Interviewer: An aspartate stands out at this site, an acidic side chain on a helix just ahead of a greasy patch. The target is an AB hydrolase-1 domain-containing protein from Actinomycetes: MATFVLIPGAWLGAWAWEDTARALRERGHAALPITLTGLGERADAAGPDVDLETHIRDITGFVVDQDLRDVTLVAHSYAAVPVTAAAGRLGSRLARVIYLDSAPFAEGTGLLDVMPEEIVDQLRELAAEDGDGWQLPLPPFDVIAAFSSLDGLDEERRELMRARSTPQPFRTFEQRLTGADEPGPDVDRVVVACNDAKALLDAGVPVLDFLNQPPWRHFHLPTGHWPMLSMPLELADTLDAVVSSGR

The starting design is a 94-residue minibinder: MRRRDFSPRQQRILEDLKDEFSDRLQRRLERRADGGDPDDDDDDDDRRDFRQFFRRFEAELSDEDDADPEFREALGSLLRAFRFLFSLPFRRRR

In silico complex, binder last:
Amino acid sequence: MATFVLIPGAWLGAWAWEDTARALRERGHAALPITLTGLGERADAAGPDVDLETHIRDITGFVVDQDLRDVTLVAHSYAAVPVTAAAGRLGSRLARVIYLDSAPFAEGTGLLDVMPEEIVDQLRELAAEDGDGWQLPLPPFDVIAAFSSLDGLDEERRELMRARSTPQPFRTFEQRLTGADEPGPDVDRVVVACNDAKALLDAGVPVLDFLNQPPWRHFHLPTGHWPMLSMPLELADTLDAVVSSGR
Amino acid sequence: MRRRDFSPRQQRILEDLKDEFSDRLQRRLERRADGGDPDDDDDDDDRRDFRQFFRRFEAELSDEDDADPEFREALGSLLRAFRFLFSLPFRRRR
């Protein structure tokens, strides 16, 4: 039995995790999807001052205020940025960190630093034109496809994303991590790679070599960037296998 | 549930693309590793060449392969991975 804290990526909230969380609970785990400030059911709290530290504290605060122990954090996509820092702050409460189609971020980097310049320009224009300069609406799917695989997102799931997504406070994309500590040496470190992260890891470049070496473990889901929507039951099976094999 | 066997033509396309990307990435990394000035004009030329290559390559494939979703996904993941790797900030190590 593990305690999963499920952190959604950009534009998403706890709603994205509903099927996976249910499947994890059926497998005997505690599964706790959360919604970061300014997103999902917390969209009324959005504002230009919502930043990366806000989201880091959302995560650490949830864990501390609920007095959670033996925590497995699951960071989807953008969530890897605040989770990189949160994992270093949780001390003995944290048993495991799982990067879902994502990876931990280096000191001095944020999400925009790992995207092609052309895409960053498009996102800045979208925030300026449709987001009042401080929030980023979900882009059209033909724009999203340039930086994230849509494999497994049929029309019904795309309609769900359009209907339930809320604008991302853009400062959370712009800010760079500073002063993030490593989690303790006993924390289990895992990547669950979908198609995009798999291609990155297989490329064998030195800057990502640390993910291909101990203590990192990898698992693979053959789907696009949103496995909690496209393969929710298989994602739950994978997360269950991660905690079962890590003991 | 996924088809792993692409046609010989499709396999050659993926392999040629990987070779072209690896060659360009390797030259970029070698120039930075050889102690080049971080403000080297070659970095701007590399980005321009890379964008031009991408546009040319994508245009050649867009009409022909729409009917094979597994090939489109394999190609897409490779292209996205390379765009990501090429955009990474590098710092000279001591």
């Amino acid at each position: 039995m593990a305690t999963f804290v499920l952190i959604p990526g950009a534009w998403l909230g706890a709603w994205a995790w509903e099927d996976t969380a249910r499947a994890l609970r059926e497998r005997g785990h505690a599964a706790l999807p959360i919604t970061l400030t300014g997103l999902g059911e917390r969209a009324d709290a959005a504002g230009p001052d919502v930043d990366l530290e806000t989201h880091i504290r959302d995560i650490t605060g949830f864990v501390v205020d609920q007095d959670l122990r033996d925590v497995t954090l699951v960071a989807h996509s953008y969530a890897a940025v605040p989770v990189t820092a949160a994992a270093g702050r949780l001390g003995s409460r944290l048993a495991r960190v799982i990067y879902l189609d994502s990876a931990p971020f280096a000191e001095g980097t944020g999400l925009l630093d790992v995207m092609p310049e052309e895409i960053v320009d498009q996102l800045r224009e979208l925030a300026a034109e449709d987001g009042d300069g401080w929030q980023l609406p979900l882009p059209p799917f033909d724009v999203i496809a340039a930086f994230s695989s849509l494999d497994g997102l049929d029309e019904e799931r795309r309609e769900l994303m359009r209907a339930r997504s809320t604008p991302q406070p853009f400062r959370t994309f712009e800010q760079r991590l500073t002063g993030a500590d490593e989690p303790g040496p006993d924390v289990d470190r895992v990547v669950v790679a979908c198609n995009d992260a798999k291609a990155l890891l297989d490329a064998g470049v030195p800057v990502l070599d640390f993910l291909n070496q101990p203590p990192w473990r990898h698992f693979h889901l053959p789907t696009g960037h949103w496995p909690m929507l496209s393969m929710p039951l298989e994602l739950a099976d994978t997360l269950d296998a991660v905690v079962s094999s890590g003991r | 549930m996924r088809r792993r066997d692409f046609s010989p033509r499709q396999q050659r396309i993926l392999e040629d693309l990987k070779d072209e990307f690896s060659d360009r990435l390797q030259r970029r990394l070698e120039r930075r590793a050889d102690g080049g000035d971080p403000d080297d004009d070659d970095d701007d030329d590399d980005r321009r060449d890379f964008r031009q290559f991408f546009r040319r390559f994508e245009a050649e494939l867009s009409d022909e392969d729409d009917a094979d979703p597994e090939f489109r996904e394999a190609l897409g993941s490779l292209l996205r991975a390379f765009r990501f790797l090429f955009s990474l900030p590098f710092r000279r190590r001591r």

Designer: That aspartate is the target's D196, and the binder's third helix lies across it. However plausible they seem, all structures and binding effects here are computed, not measured.

Interviewer: Would the binder swaps M1N, E73Q and R80Y likely compromise its hold?

Designer: Yes, severely, by prediction. On helix 3, R80 salt-bridges target D196 and rests against A146 through S149, while E73 hydrogen-bonds to target S149 and N195. M1, in the opening loop, has no lasting contact. The variant has no reliable pose; losing the arginine's charge is one plausible cause.

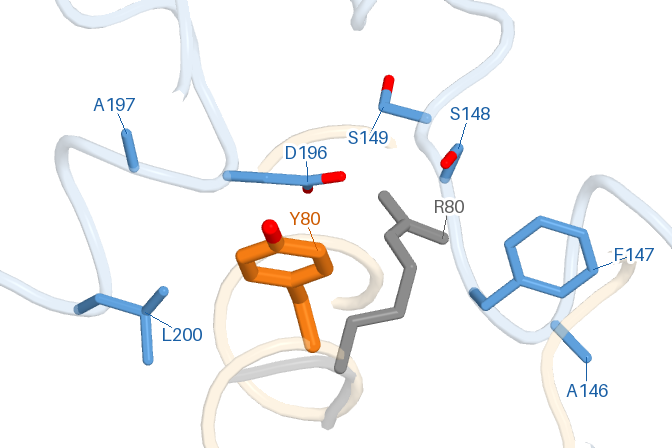
R80Y, overlaid on the earlier pose, near target A146 through S149 and D196, with the old side chain gray, the new orange and the target blue. Here and below, any dashes link polar atoms that lie close in one sampled model; the text counts only contacts that most of the models share.

Interviewer: Do E73Q and L88Y compromise predicted binding relative to the working design?

Designer: Yes, predicted binding weakens. Glutamine should relieve E73's repulsion from target D151 and D196, but may accept hydrogen bonds less well. Farther along helix 3, L88 leans on target V114. The variant's placement is too uncertain to separate their effects.

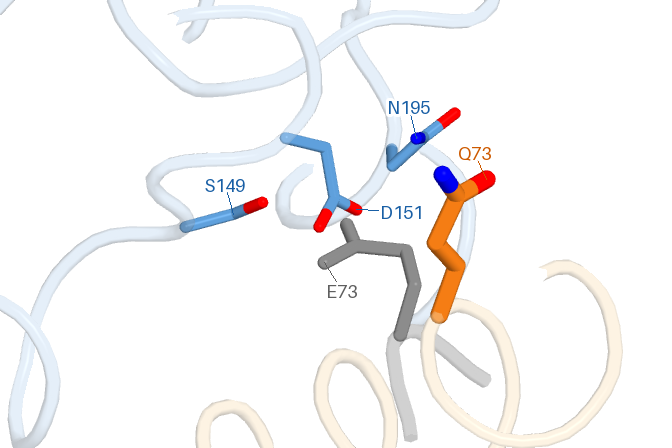
E73Q near target S149, D151 and N195.

Interviewer: What's the binding verdict on R2L with A81L?

Designer: Unfavorable: weaker predicted binding. R2, in the opening loop, salt-bridges target D151, which leucine cannot do. A81 on helix 3 nestles against target A199 and L200, where leucine may be too bulky. No dependable pose emerges to confirm either idea.

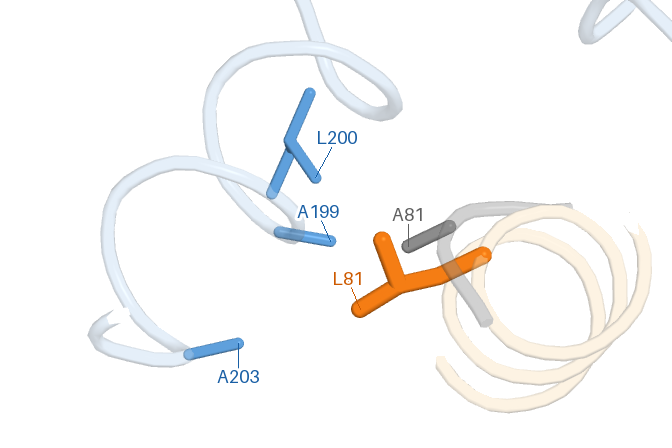
A81L near target A199, L200 and A203.

Interviewer: Would the variant with E73K and A81T be expected to bind less well?

Designer: Yes, far weaker binding is predicted. Lysine looks suited to the target's nearby aspartates, but cannot accept hydrogen bonds as E73 can, and threonine puts a branch into the close fit at 81. Both explanations are tentative, since the pose is unresolved.

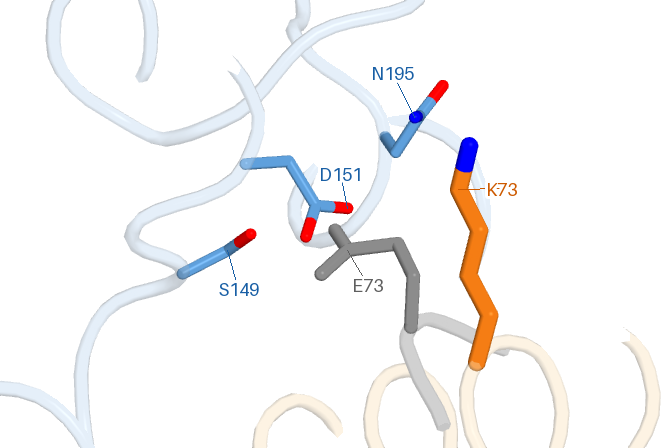
E73K near target S149, D151 and N195.

Interviewer: Is the variant with S22N and F84M predicted to be the better binder?

Designer: Yes, predicted better, and it becomes the working design. On helix 1, N22 grazes target A203 and V205, where serine had no regular partner. On helix 3, M84 keeps phenylalanine's contacts with target V114 and L200. Flexible methionine may fit that greasy surface better, though either swap could be responsible.

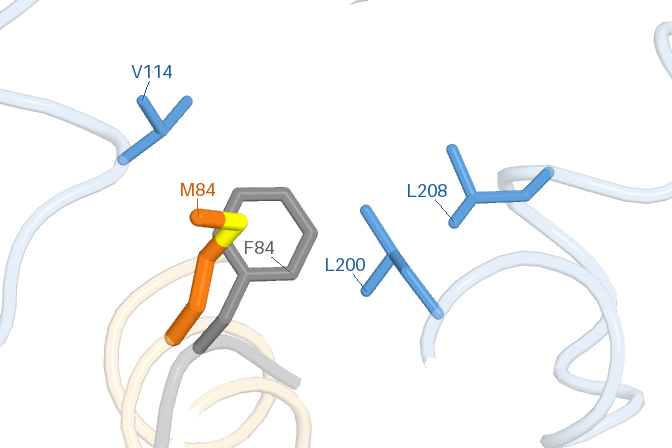
F84M near target V114, L200 and L208.

Interviewer: Would R2D, L25A and R47E likely compromise the hold?

Designer: Yes, it is predicted to loosen. R47 on helix 2 salt-bridges target E117, and reversing its charge ends that. Shortening L25 on helix 1 leaves little contact with target V205. R2 is already unengaged in the working design, and D2 only brushes target K198. The binder shifts, gaining helix 1 contacts with target A203 and P206 but pulling its L85 off L200.

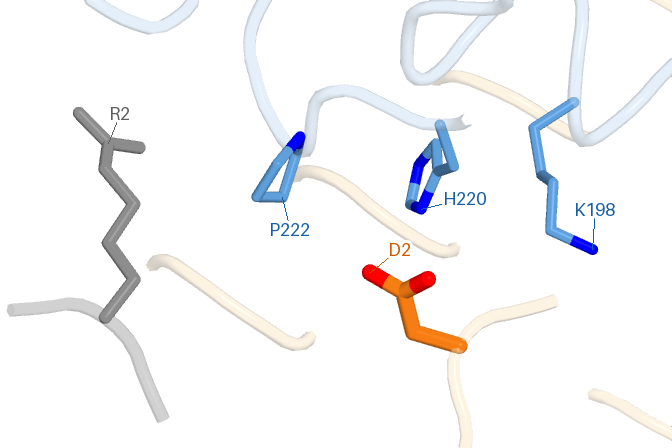
R2D, with the old binder overlaid on the new pose, near target K198, H220 and P222.

Interviewer: Do A81K and M84Q compromise predicted binding?

Designer: Yes, heavily, in the prediction. Both binder positions meet target L200, with A199 beside 81 and V114 beside 84. Charged and polar groups probably pay dearly for leaving water there, though the variant finds no trustworthy pose.

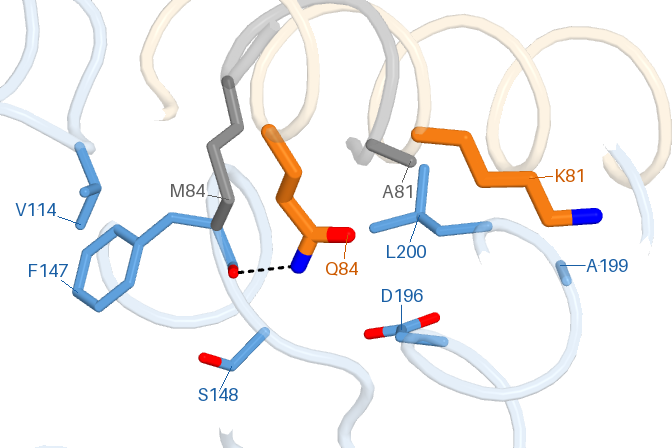
M84Q and A81K near target V114, A199 and L200.

Interviewer: What's the verdict on R83A with L88F?

Designer: Unfavorable: binding is expected to weaken. R83 on helix 3 lies against target P116, which alanine scarcely reaches. Phenylalanine at 88 fails to keep leucine's contact with target V114. Lost packing at either position could explain it.

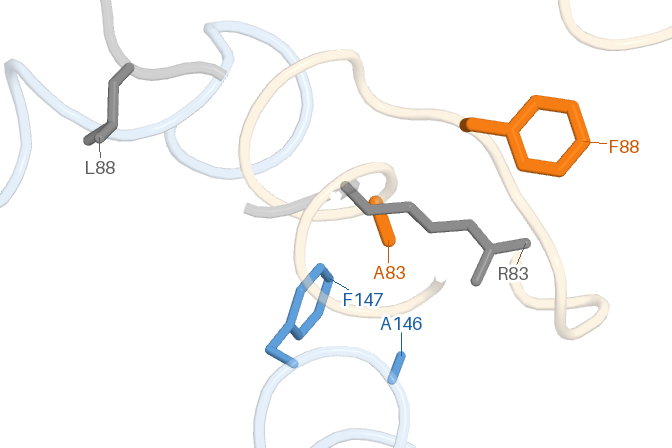
L88F and R83A, with the old binder overlaid on the new pose, near target A146 and F147.

Interviewer: Would the variant with L78W and L85K be expected to bind less well?

Designer: Yes, weaker binding is expected. Both sit on helix 3. L78 only skims target A199, while tryptophan reaches L200 and A203. But lysine gives up L85's hydrophobic contacts with target L200 and V205. The binder moves, also losing R47's salt bridge and some of R80's packing, so the losses apparently outweigh the added contacts.

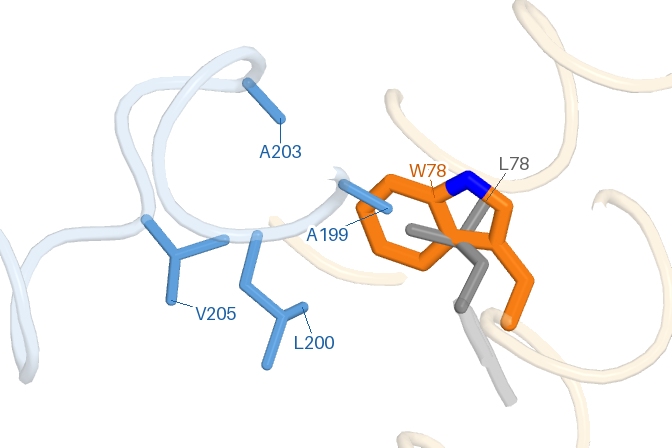
L78W near target A199, L200, A203 and V205.

Interviewer: Is the variant with P89L and R92K predicted to be the better binder?

Designer: Yes, predicted better, so both swaps carry forward. Neither residue at 89 holds on to the target, but replacing proline may steady the end of helix 3. In the tail, K92 gains a backbone hydrogen bond to target R176, where arginine had no steady partner. Binder R83 also gains a salt bridge to target E118, while R47 loses its bridge to E117.

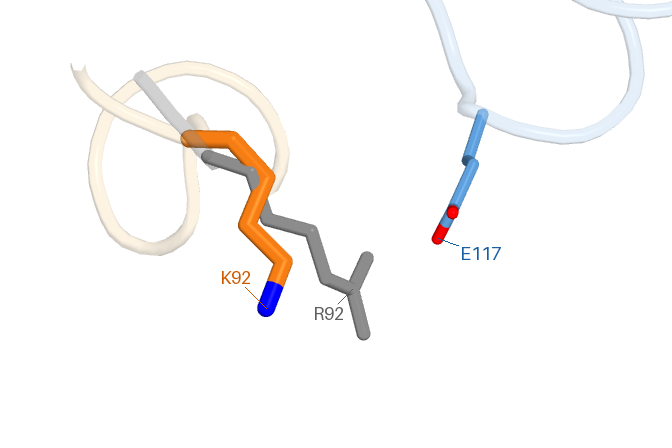
R92K shown with target E117.

Interviewer: Would L25M and R80Q likely compromise the hold?

Designer: Yes, it is expected to loosen drastically. Methionine keeps the greasy character of L25, which meets target V205. Glutamine cannot reproduce R80's salt bridge to target D196, making it the likelier cause, but the pose is too uncertain to say.

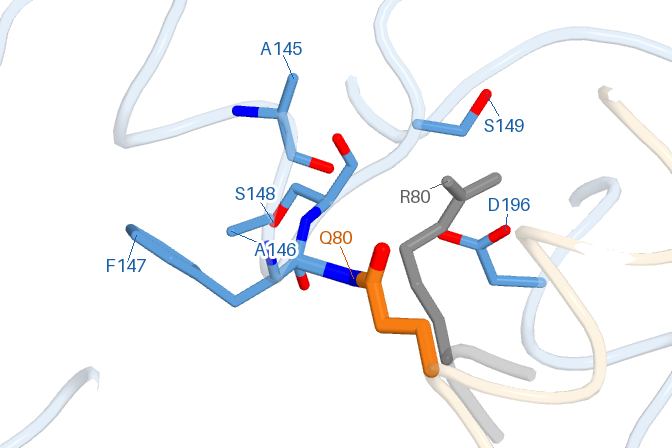
R80Q near target A145 through S149 and D196.

Interviewer: Do K18Q, L78F and A81E compromise predicted binding?

Designer: Yes, predicted binding falls sharply. Position 18 on helix 1 stays unengaged. L78 now packs against target A199, a contact phenylalanine loses. E81 trades target L200 for A199, and binder R80 stops packing against D196. A larger, charged residue at 81 may disrupt the close fit.

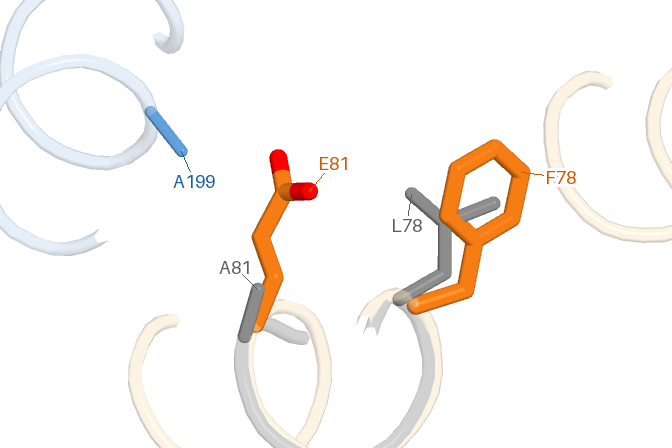
A81E and L78F, with the old binder overlaid on the new pose, near target A199.

Interviewer: What's the verdict on R80K with R83A?

Designer: Unfavorable: much weaker predicted binding. Lysine keeps the charge and still meets target A146 through S148, yet loses S149 and the D196 salt bridge. That suggests arginine's reach and broad tip matter. Alanine at 83 also forfeits the bridge to target E118 and most contact with P116.

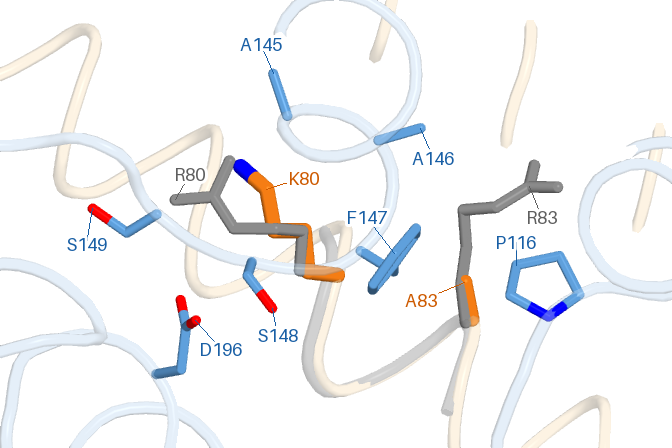
R80K and R83A near target P116, A145 through S149 and D196.

Interviewer: Would the variant with D44A, A81G and S87A be expected to bind less well?

Designer: No, better binding is predicted, and this becomes the working design. Position 44 on helix 2 remains unengaged. On helix 3, A87 keeps serine's packing against target V114 and M115, without its hydrogen bond to M115's backbone. G81 hardly meets target L200, but binder F82 now packs there, while K18 gains target A203 and L88 gains T109. Glycine may let the helix settle closer, though no swap earns the credit alone.

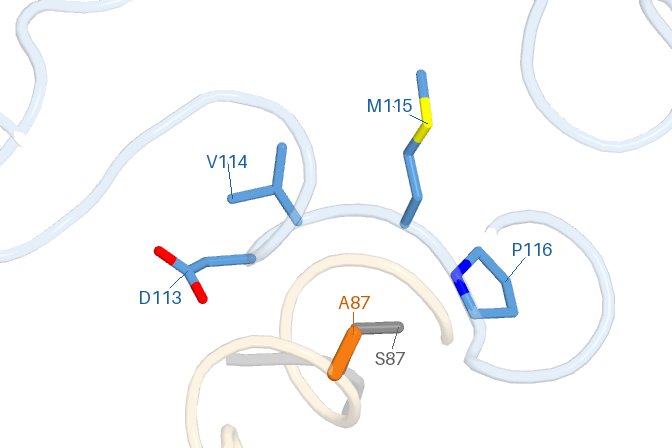
S87A near target D113, V114, M115 and P116.

Interviewer: Is the variant with R9E and L88Y predicted to be the better binder?

Designer: No, predicted comparable, so the working design stands. Position 9 on helix 1 is unengaged either way. Tyrosine preserves L88's packing against target T109 and its backbone hydrogen bond to D113, which needs no particular side chain. This hints that E73Q drove the earlier loss, although the design has changed since.

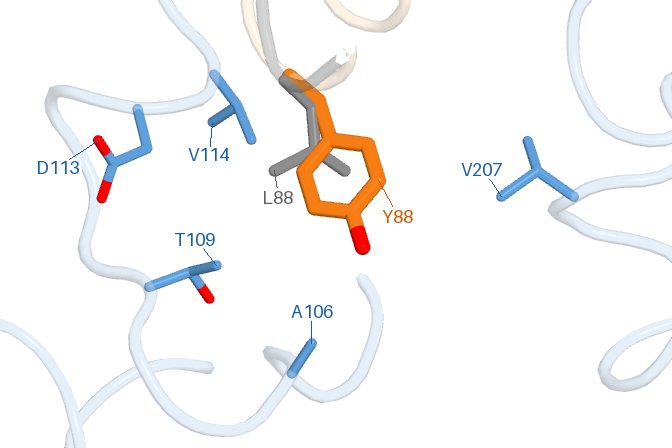
L88Y near target T109, D113 and V114.

Interviewer: Which design comes out best?

Designer: The one carrying S22N, D44A, A81G, F84M, S87A, P89L and R92K, predicted to bind far better than the start, with a confidently modelled interface: MRRRDFSPRQQRILEDLKDEFNDRLQRRLERRADGGDPDDDDDADDRRDFRQFFRRFEAELSDEDDADPEFREALGSLLRGFRMLFALLFRKRR

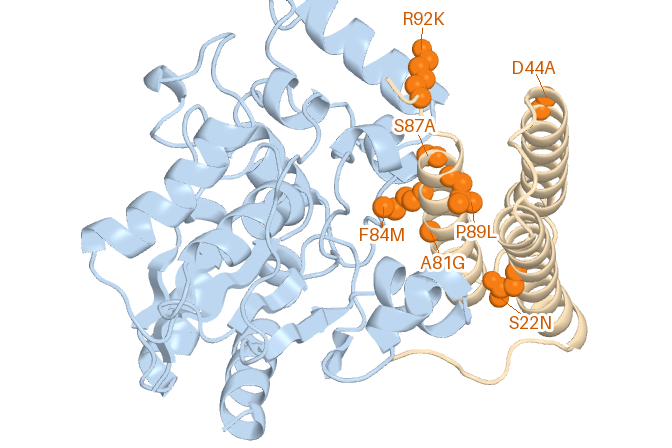
The final complex, with the target pale blue, the binder pale orange and side chains differing from the start as orange spheres.

Interviewer: So what does this target want from a binder?

Designer: The predictions favor an interface carried by helix 3. They favor arginine at binder position 80, pairing with target D196, and at 83, against P116 and E118. Glutamate at 73 supplies hydrogen bonds to S149 and N195 despite the nearby acids. Hydrophobic L78, F82, M84 and L85, with small A87, cover the target's greasy surface around V114, A199, L200 and V205. Position 81 does best when tiny, while 88 accepts leucine or tyrosine.

They disfavor replacing R80, even with lysine, shortening R83, enlarging 81, or putting polar or charged groups at 84 and 85. Since every variant combines swaps, each preference remains an inference.